The target was an ABM domain-containing protein: MLTRVVRMTFQEDKVEEFLENFHANKEKIRNFPGCHHLELWQDENFKNIFMTYSFWDDEAALNQYRDSELFKSVWAVTKPLFAEKPSAFSAKKMVELP

The starting nanobody, numbered sequentially like the target, was: EVQLLESGGGEVQPGGSLRLSCAASGFTVSSSQMSWYRQAPGKQREWVSIILKDGSTSYAESVKGRFTISRDNAKNTLYLQMSSLRAEDTAVYYCARRVYETDEELIFGGKIYWGQGTLVTVKP

A model of the two together, with the target as the first chain:
């Protein structure tokens, strides 16, 4: 199980547009083959900073998503809204407590 | 200059075996995600297998248990050992390298470098 975090900084006047796009596509992303979890986080201090937190079977599953028409269409409308270059990482969950 | 040169394709009978090779230059195979893809006539290119930098592997369901991806770092070569071949395995097989040059590319999938392909034909 691969944990994926993506951190995005949006132009302040584009936050609502991002949220509309995300809500329009969240179910399609969550139901993409190999996806097991999806959350959207907003930074407590900077309202234009968001993170997605998702679980994938493995890197191959994530690559199939990244190569998909769904991914291309979602990010074609999202990428122009950034104020800064986004960042991302993948991690293995080592410990989980109740 | 990055180059990927596939070889080892040919004609084989059902149930047969072939070993495909992909000789790489311009980079070290262990430093990238390396994959095999295939394209049957009239169909879209499909993913077959991947080997990650740490050596872990994954396979498409249609080939799992029959194909094995591996690499030889000393020869800078990627391999696909194919066994129990079937007519539906007939395709041009492509070696592929995926590279992430920026943090943004970690999101968007980076660049994929393709080889020229090698034809595998499984005769009826």
């Amino acid at each position: 199980m691969l944990t994926r975090v993506v951190r995005m900084t949006f132009q302040e006047d584009k936050v609502e547009e991002f949220l509309e796009n995300f809500h329009a596509n969240k179910e399609k992303i969550r139901n993409f083959p190999g996806c097991h979890h999806l959350e959207l986080w907003q930074d407590e201090n900077f309202k234009n900073i968001f993170m997605t937190y998702s679980f994938w079977d493995d890197e191959a599953a994530l690559n199939q998503y990244r190569d998909s028409e769904l991914f291309k269409s979602v990010w074609a409308v999202t990428k122009p809204l950034f104020a800064e270059k986004p960042s991302a990482f993948s991690a293995k969950k080592m410990v989980e407590l109740p | 200059e990055v180059q990927l040169l596939e070889s080892g394709g040919g004609e084989v009978q059902p149930g047969g075996s072939l070993r495909l090779s992909c000789a790489a230059s311009g980079f070290t195979v262990s430093s990238s995600q390396m994959s095999w893809y295939r394209q049957a006539p009239g169909k879209q290119r499909e993913w077959v297998s991947i080997i990650l930098k740490d050596g872990s592997t994954s396979y498409a369901e249609s080939v799992k248990g029959r194909f094995t991806i591996s690499r030889d770092n000393a020869k800078n070569t990627l391999y696909l050992q194919m066994s129990s071949l079937r007519a539906e395995d007939t395709a041009v097989y492509y070696c592929a390298r995926r590279v992430y040059e920026t943090d943004e590319e970690l999101i968007f999938g980076g660049k994929i470098y393709w080889g020229q392909g090698t034809l595998v034909t499984v005769k009826p």

All structures and binding effects described here were predicted by computation, and none was measured.

## Variant 1: Ser58 and Asp103

The binder received aspartate in place of Ser58 (CDR2) and serine in place of Asp103 (CDR3). Ser58 had hydrogen-bonded to target Asp58, while Asp103 had grazed target Pro86 and Ser87. With these swaps, predicted affinity fell, and the starting sequence remained the working design. No reliable binding pose emerged, although repulsion between the new aspartate and target Asp58 may have contributed.

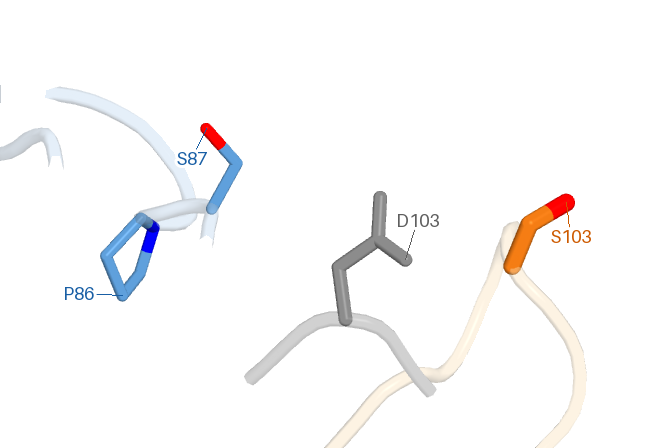
Serine (orange) in place of Asp103 (gray), overlaid on the earlier design's pose, with target Pro86 and Ser87 (blue). The close-ups each come from a single predicted structure, whose polar contacts are dashed; a bond that most other predictions lack is treated as absent in the text.

## Variant 2: Glu104 and Leu106

CDR3 took aspartate in place of Glu104 and methionine in place of Leu106. Glu104 had formed a salt bridge with target Lys79 and rested against Pro86, and Leu106 had made backbone hydrogen bonds to target Arg4 and Arg66. The variant showed a predicted affinity loss and was dropped. The complex could not be modelled confidently, leaving the cause open.

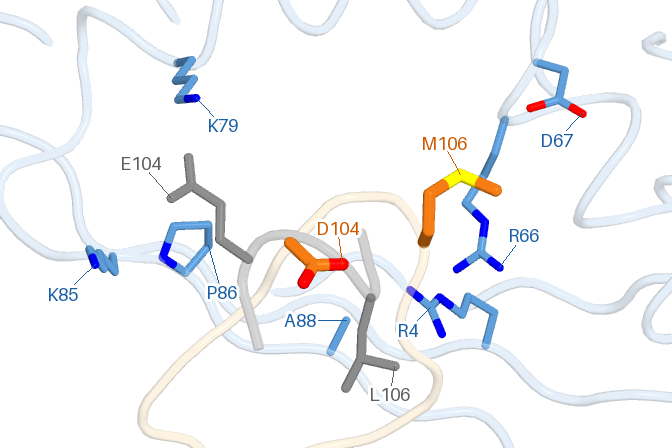
Aspartate in place of Glu104 and methionine in place of Leu106, with target Arg4, Arg66, Lys79 and Pro86.

## Variant 3: Glu104

Aspartate in place of Glu104, the partner of target Lys79, was next tested alone. The swap was predicted to be detrimental to binding and was not kept. Its pose was uncertain, but aspartate retains the charge while being one carbon shorter, which suggested that reach mattered here.

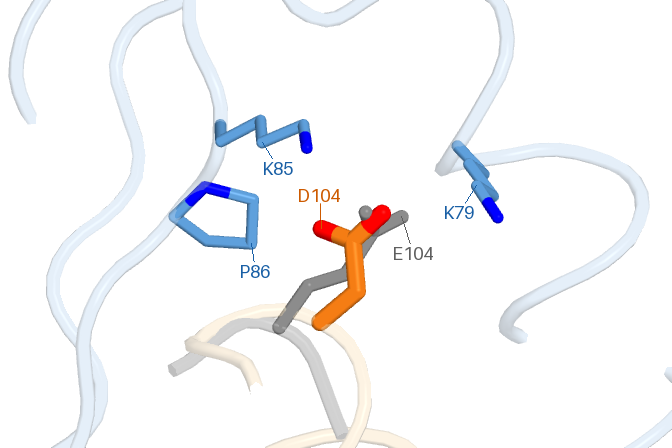
Aspartate in place of Glu104, with target Lys79, Lys85 and Pro86.

## Variant 4: Gln33 and Leu106

This variant combined aspartate in place of Gln33 (CDR1) with tyrosine in place of Leu106. Gln33 had hydrogen-bonded to Glu59 and Asn63 on a target helix, and Leu106 to target Arg4 and Arg66. Together the swaps impaired predicted binding and were discarded. No dependable contacts could be read, though a carboxylate beside target Glu59 would probably be repelled.

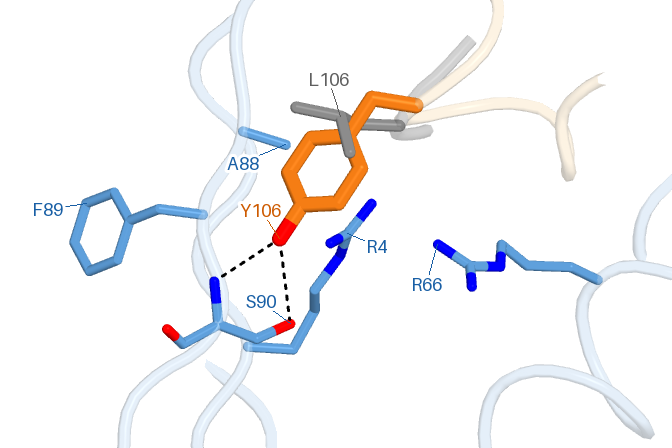
Tyrosine in place of Leu106, with target Arg4, Arg66, Ala88, Phe89 and Ser90.

## Variant 5: Gln33 and Tyr100

The binder carried alanine in place of Gln33 and glutamine in place of Tyr100 (CDR3). Both old residues had hydrogen-bonded to target Asn63, and Tyr100 had also bonded to and lain against target Arg66. When the pair went in, computed affinity fell, so neither was retained. The binding geometry was unresolved; losing either the glutamine amide or the aromatic ring could have been responsible.

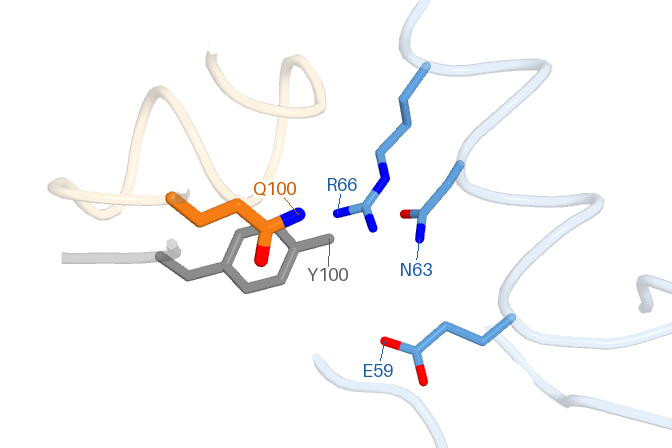
Glutamine in place of Tyr100, with target Glu59, Asn63 and Arg66.

## Variant 6: Gln33

The only swap was isoleucine in place of Gln33, which had engaged target Glu59 and Asn63. The result was a loss of predicted affinity, and glutamine stayed. The binder could not be placed with confidence, but an isoleucine side chain cannot form hydrogen bonds and probably suited these polar partners poorly.

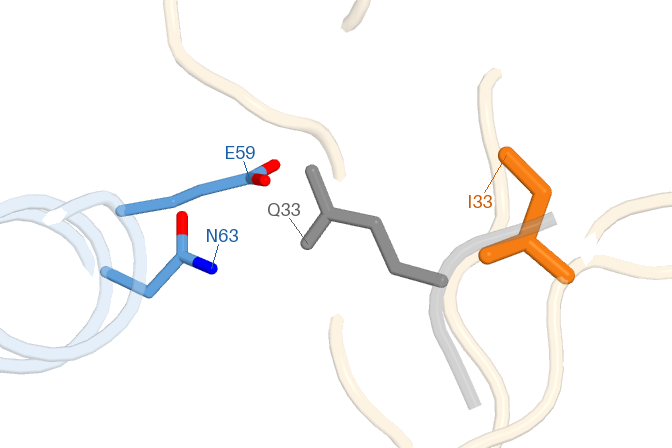
Isoleucine in place of Gln33, with target Glu59 and Asn63.

## Variant 7: Gln33 and Arg98

Glycine in place of Gln33 was paired with tyrosine in place of Arg98 (CDR3). Both old residues had touched target Asn63, and Arg98 had formed a salt bridge with target Asp67 despite the nearby positive charge of target Arg66. For modelled binding, the combination was detrimental, and it was set aside. Without a trustworthy pose, removal of the salt bridge and of the glutamine's hydrogen bonds both remained possible causes.

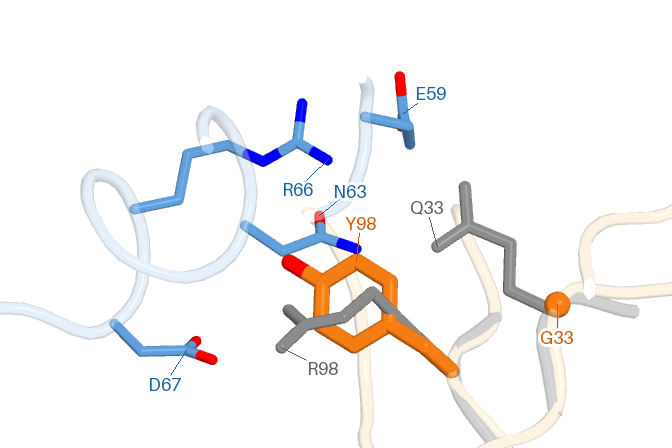
Tyrosine in place of Arg98 and glycine in place of Gln33, overlaid on the earlier pose, with target Glu59, Asn63, Arg66 and Asp67.

## Variant 8: Ser58 and Gly109

The swaps were alanine in place of Ser58, which had hydrogen-bonded to target Asp58, and serine in place of Gly109 (CDR3), which had only brushed target Arg66. Once introduced, they weakened predicted binding, leaving the working design unchanged. The modelled complex was unreliable, and either the missing hydroxyl or the added bulk in CDR3 might have mattered.

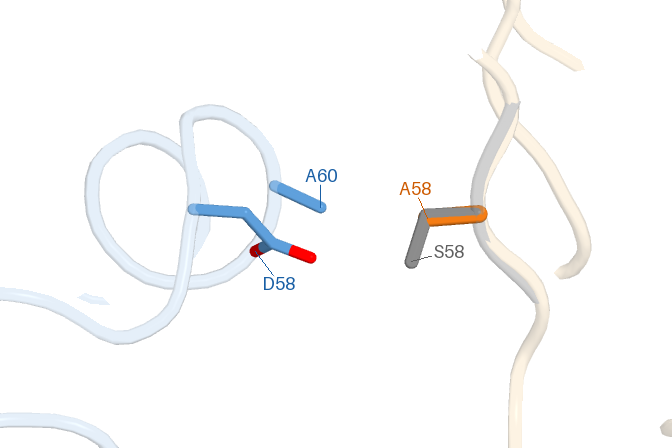
Alanine in place of Ser58, overlaid on the earlier pose, with target Asp58 and Ala60.

## Variant 9: Phe108

CDR3 received tryptophan in place of Phe108, which had sat against the target's helical residues Phe71, Trp75 and Lys79. With this swap, predicted affinity rose sharply, and the variant became the working design.

Trp108 stayed against target Phe71 and Trp75 but no longer touched Lys79. Its neighbours gained contacts: binder Glu104 with target Trp75, binder Leu106 with target Ala88, and binder Ile107 with target Phe71. The larger indole ring probably filled this aromatic patch better and helped seat the whole loop.

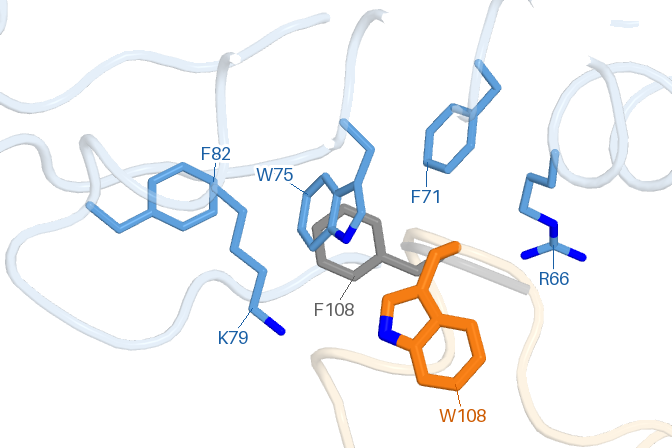
Tryptophan in place of Phe108, with target Phe71, Trp75, Lys79 and Phe82.

## Variant 10: Gly109

This variant had tyrosine in place of Gly109, which had made only marginal contact with target Arg66. It showed a large predicted affinity loss and was rejected. No convincing pose was found. A bulky ring may have crowded the neighbouring Trp108, or the loop may have needed glycine's backbone flexibility.

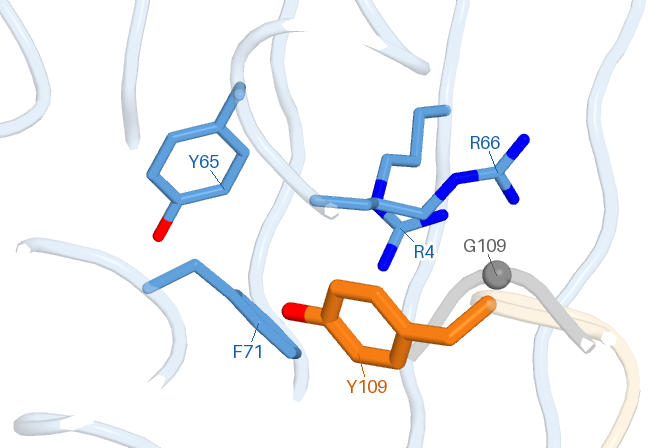
Tyrosine in place of Gly109, overlaid on the earlier pose, with target Arg4, Tyr65, Arg66 and Phe71.

## Variant 11: Leu52 and Trp108

Arginine in place of Leu52 (CDR2) accompanied aspartate in place of Trp108. Leu52 had leaned on target Glu59, and Trp108 on target Phe71 and Trp75. The pair was predicted to be strongly detrimental and was not carried forward. New contacts could not be assigned. A small charged residue would probably suit the aromatic patch badly, but its effect was not separated from the arginine's.

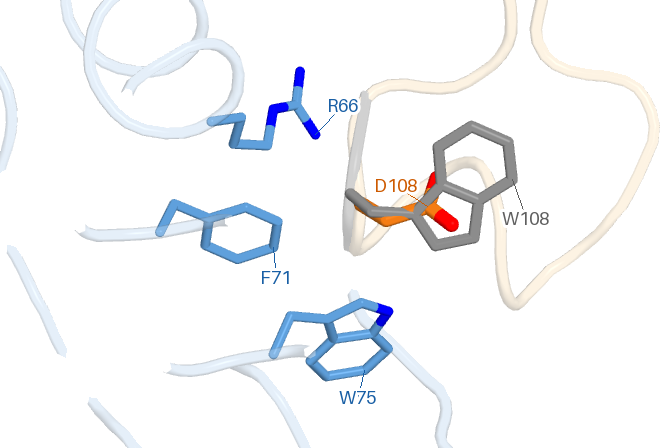
Aspartate in place of Trp108, with target Arg66, Phe71 and Trp75.

## Variant 12: Ile107

CDR3 took valine in place of Ile107, which had made a backbone hydrogen bond to target Arg4 and touched target Val6, Phe71, Trp75, Pro86, Ser87 and Ala88. The swap improved predicted binding and joined the working design.

Val107 kept all of these contacts except Phe71, while binder Glu104 lost its contact with target Trp75 and its salt bridge to target Lys79. The contacts therefore did not explain the gain, although the smaller branched side chain may have fitted with less strain.

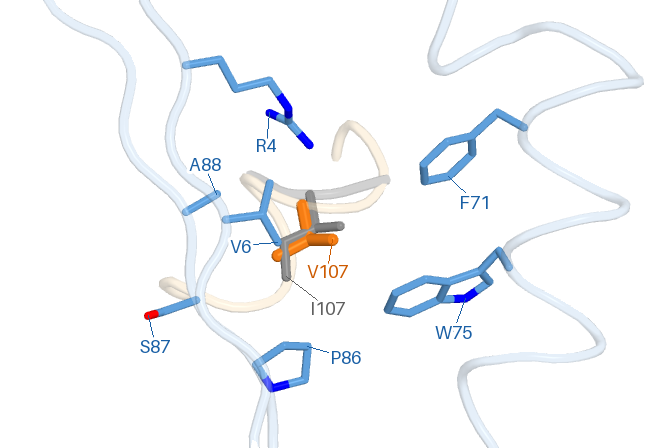
Valine in place of Ile107, with target Arg4, Val6, Phe71, Trp75 and Pro86 to Ala88.

## Variant 13: Leu106

The binder carried histidine in place of Leu106, which had covered target Ala88 and made backbone hydrogen bonds to target Arg4 and Arg66. When histidine went in, computed affinity fell steeply, so leucine was retained.

The backbone bonds survived, but the Ala88 contact did not. Binder Gln33 stopped packing against target Glu59, and binder Tyr100 lost its hydrogen bond to that residue and its packing against target Arg66. The more polar ring was probably a poor match for the alanine's methyl group.

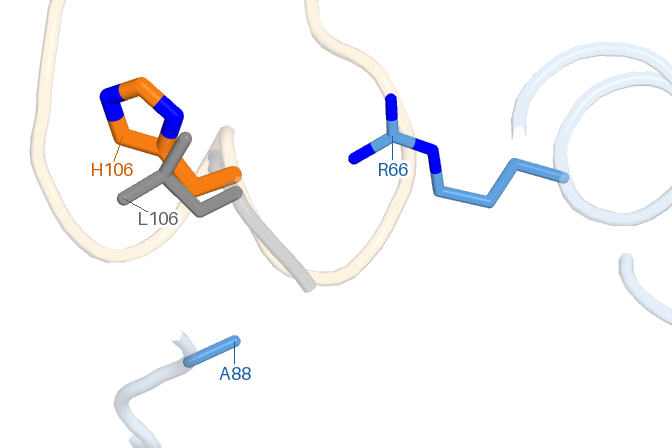
Histidine in place of Leu106, with target Arg66 and Ala88.

## Variant 14: Ile50 and Asp103

Leucine in place of Ile50 (CDR2) was combined with glutamate in place of Asp103. Ile50 had scarcely reached target Ala60 and Asn63, and Asp103 had rested on target Ser87. The variant gave a predicted affinity gain and became the working design.

Leu50 now packed against target Glu59 and Ala60, while Glu103 kept the Ser87 contact. Leucine's different branching may have fitted the helix more closely, but neither swap was tested alone.

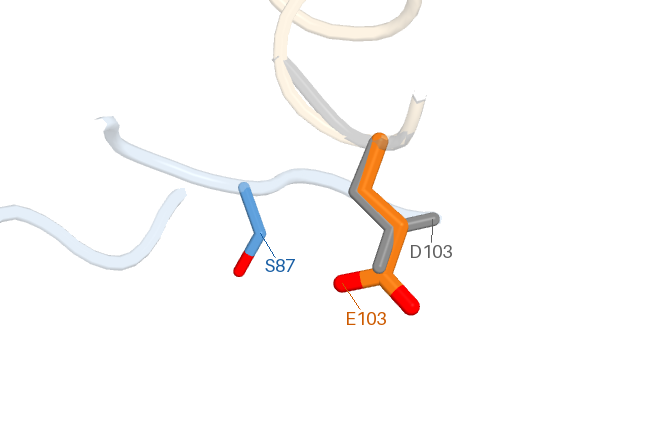
Glutamate in place of Asp103, with target Ser87.

## Variant 15: Leu50

The swap was tyrosine in place of Leu50, which had lain against target Glu59 and Ala60. It was highly detrimental to modelled binding and was discarded. Tyr50 touched only Ala60, and binder Gln33 lost its hydrogen bonds to target Glu59 and Asn63 along with its packing against Glu59. The large ring probably displaced the glutamine from its partners.

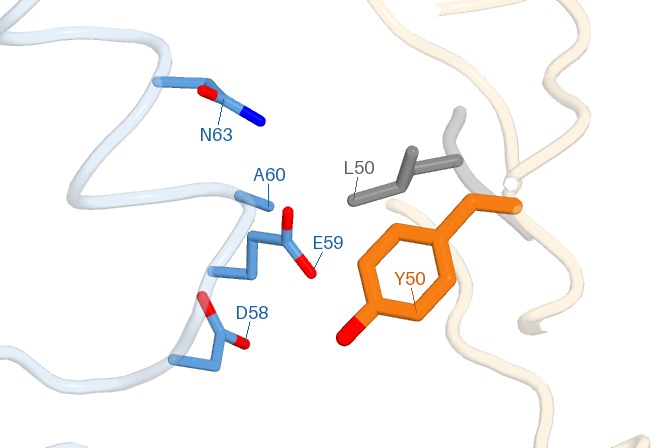
Tyrosine in place of Leu50, with target Asp58, Glu59, Ala60 and Asn63.

## Variant 16: Leu106 and Trp108

CDR3 received tyrosine in place of Leu106 and phenylalanine in place of Trp108. The leucine had packed against target Ala88, and the tryptophan against target Phe71 and Trp75. Introduced together, the swaps greatly impaired predicted binding and were not kept.

Tyr106 preserved leucine's contacts, reached target Phe89 and hydrogen-bonded to target Ser90, while Phe108 added target Lys79 and Pro86. However, binder Tyr100, Glu103 and Val107 lost contacts with target Glu59, Ser87 and Val6, respectively. Given variant 9, removing the tryptophan probably contributed, while the tyrosine's share was unknown.

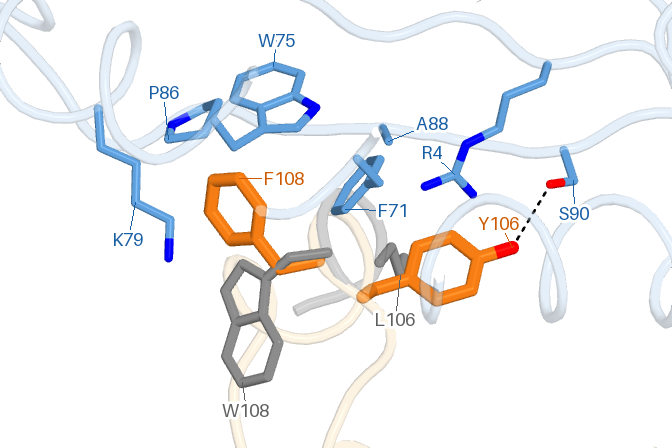
Tyrosine in place of Leu106 and phenylalanine in place of Trp108, with target Phe71, Trp75, Ala88 and Ser90.

## Variant 17: Leu52 and Glu103

This variant had alanine in place of Leu52, which had touched target Glu59, and aspartate in place of Glu103, which had touched target Ser87. With both present, predicted affinity fell, and the working design stood. Asp103 still met Ser87, but Ala52 made no stable contact, and binder Gln33 and Leu50 no longer packed against Glu59. Leu52 may have supported this cluster, although the shorter acid could also have played a part.

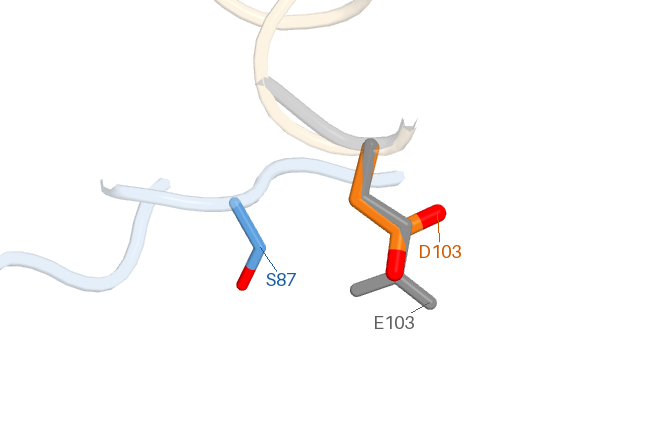
Aspartate in place of Glu103, with target Ser87.

## Variant 18: Leu106

The binder took serine in place of Leu106, the residue contacting target Arg4, Arg66 and Ala88. The variant showed a large loss of predicted affinity and was dropped. Ser106 kept the backbone bonds and added a hydrogen bond to Arg4, but no longer covered Ala88. Binder Val107 lost its contacts with target Arg4 and Ala88, and binder Tyr100 its packing against target Arg66. As with histidine, a polar side chain seemed unable to replace leucine's nonpolar support.

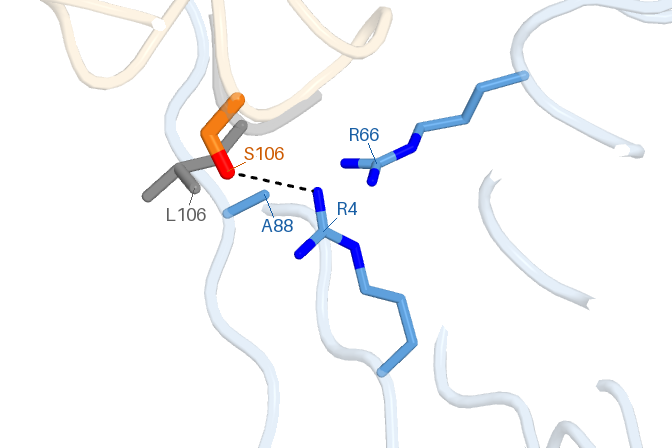
Serine in place of Leu106, with target Arg4, Arg66 and Ala88.

## The best design and the target's preferences

The best design was variant 14, with leucine in place of Ile50, glutamate in place of Asp103, valine in place of Ile107 and tryptophan in place of Phe108. Its interface was modelled with confidence, and its predicted binding was far better than that of the starting nanobody.

Its sequence was: EVQLLESGGGEVQPGGSLRLSCAASGFTVSSSQMSWYRQAPGKQREWVSLILKDGSTSYAESVKGRFTISRDNAKNTLYLQMSSLRAEDTAVYYCARRVYETEEELVWGGKIYWGQGTLVTVKP

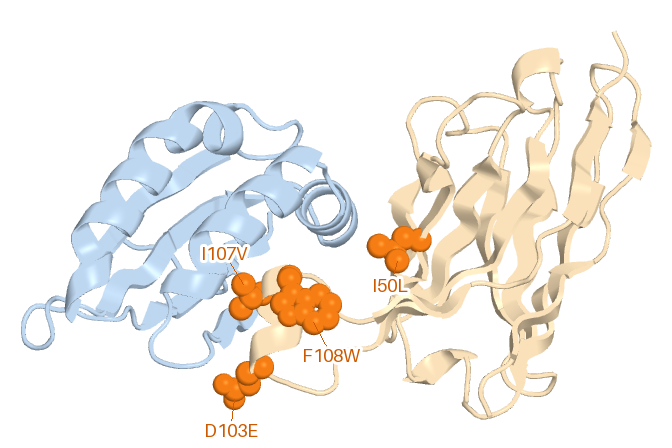
The whole final complex, with the target pale blue, the binder pale orange and the side chains that differ from the start as orange spheres.

The predictions favored a nonpolar CDR3 segment: tryptophan at 108 against target Phe71 and Trp75, a compact valine at 107 against target Val6 and Pro86 to Ala88, and leucine at 106 over Ala88. Backbone hydrogen bonds tied this segment to target Arg4 and Arg66. Beside it, glutamate was preferred to aspartate at 104, even though the final design lacked that position's salt bridge.

Along the target's stretch from Asp58 to Asp67, the favored binder offered hydrogen bonds from Gln33, Ser58 and Tyr100, a salt bridge from Arg98, and aliphatic packing from Leu50 and Leu52. Its framework Trp47 lay against target Ala60 and Gln64 but was never varied, and binder positions 52, 58, 98, 100 and 103 were changed only in pairs.

The predictions argued against polar side chains at binder position 106, smaller residues at 108, bulky rings at 50 or 109, and replacing Gln33. They favored side chains that fitted without dislodging the main anchors over those that merely added contacts.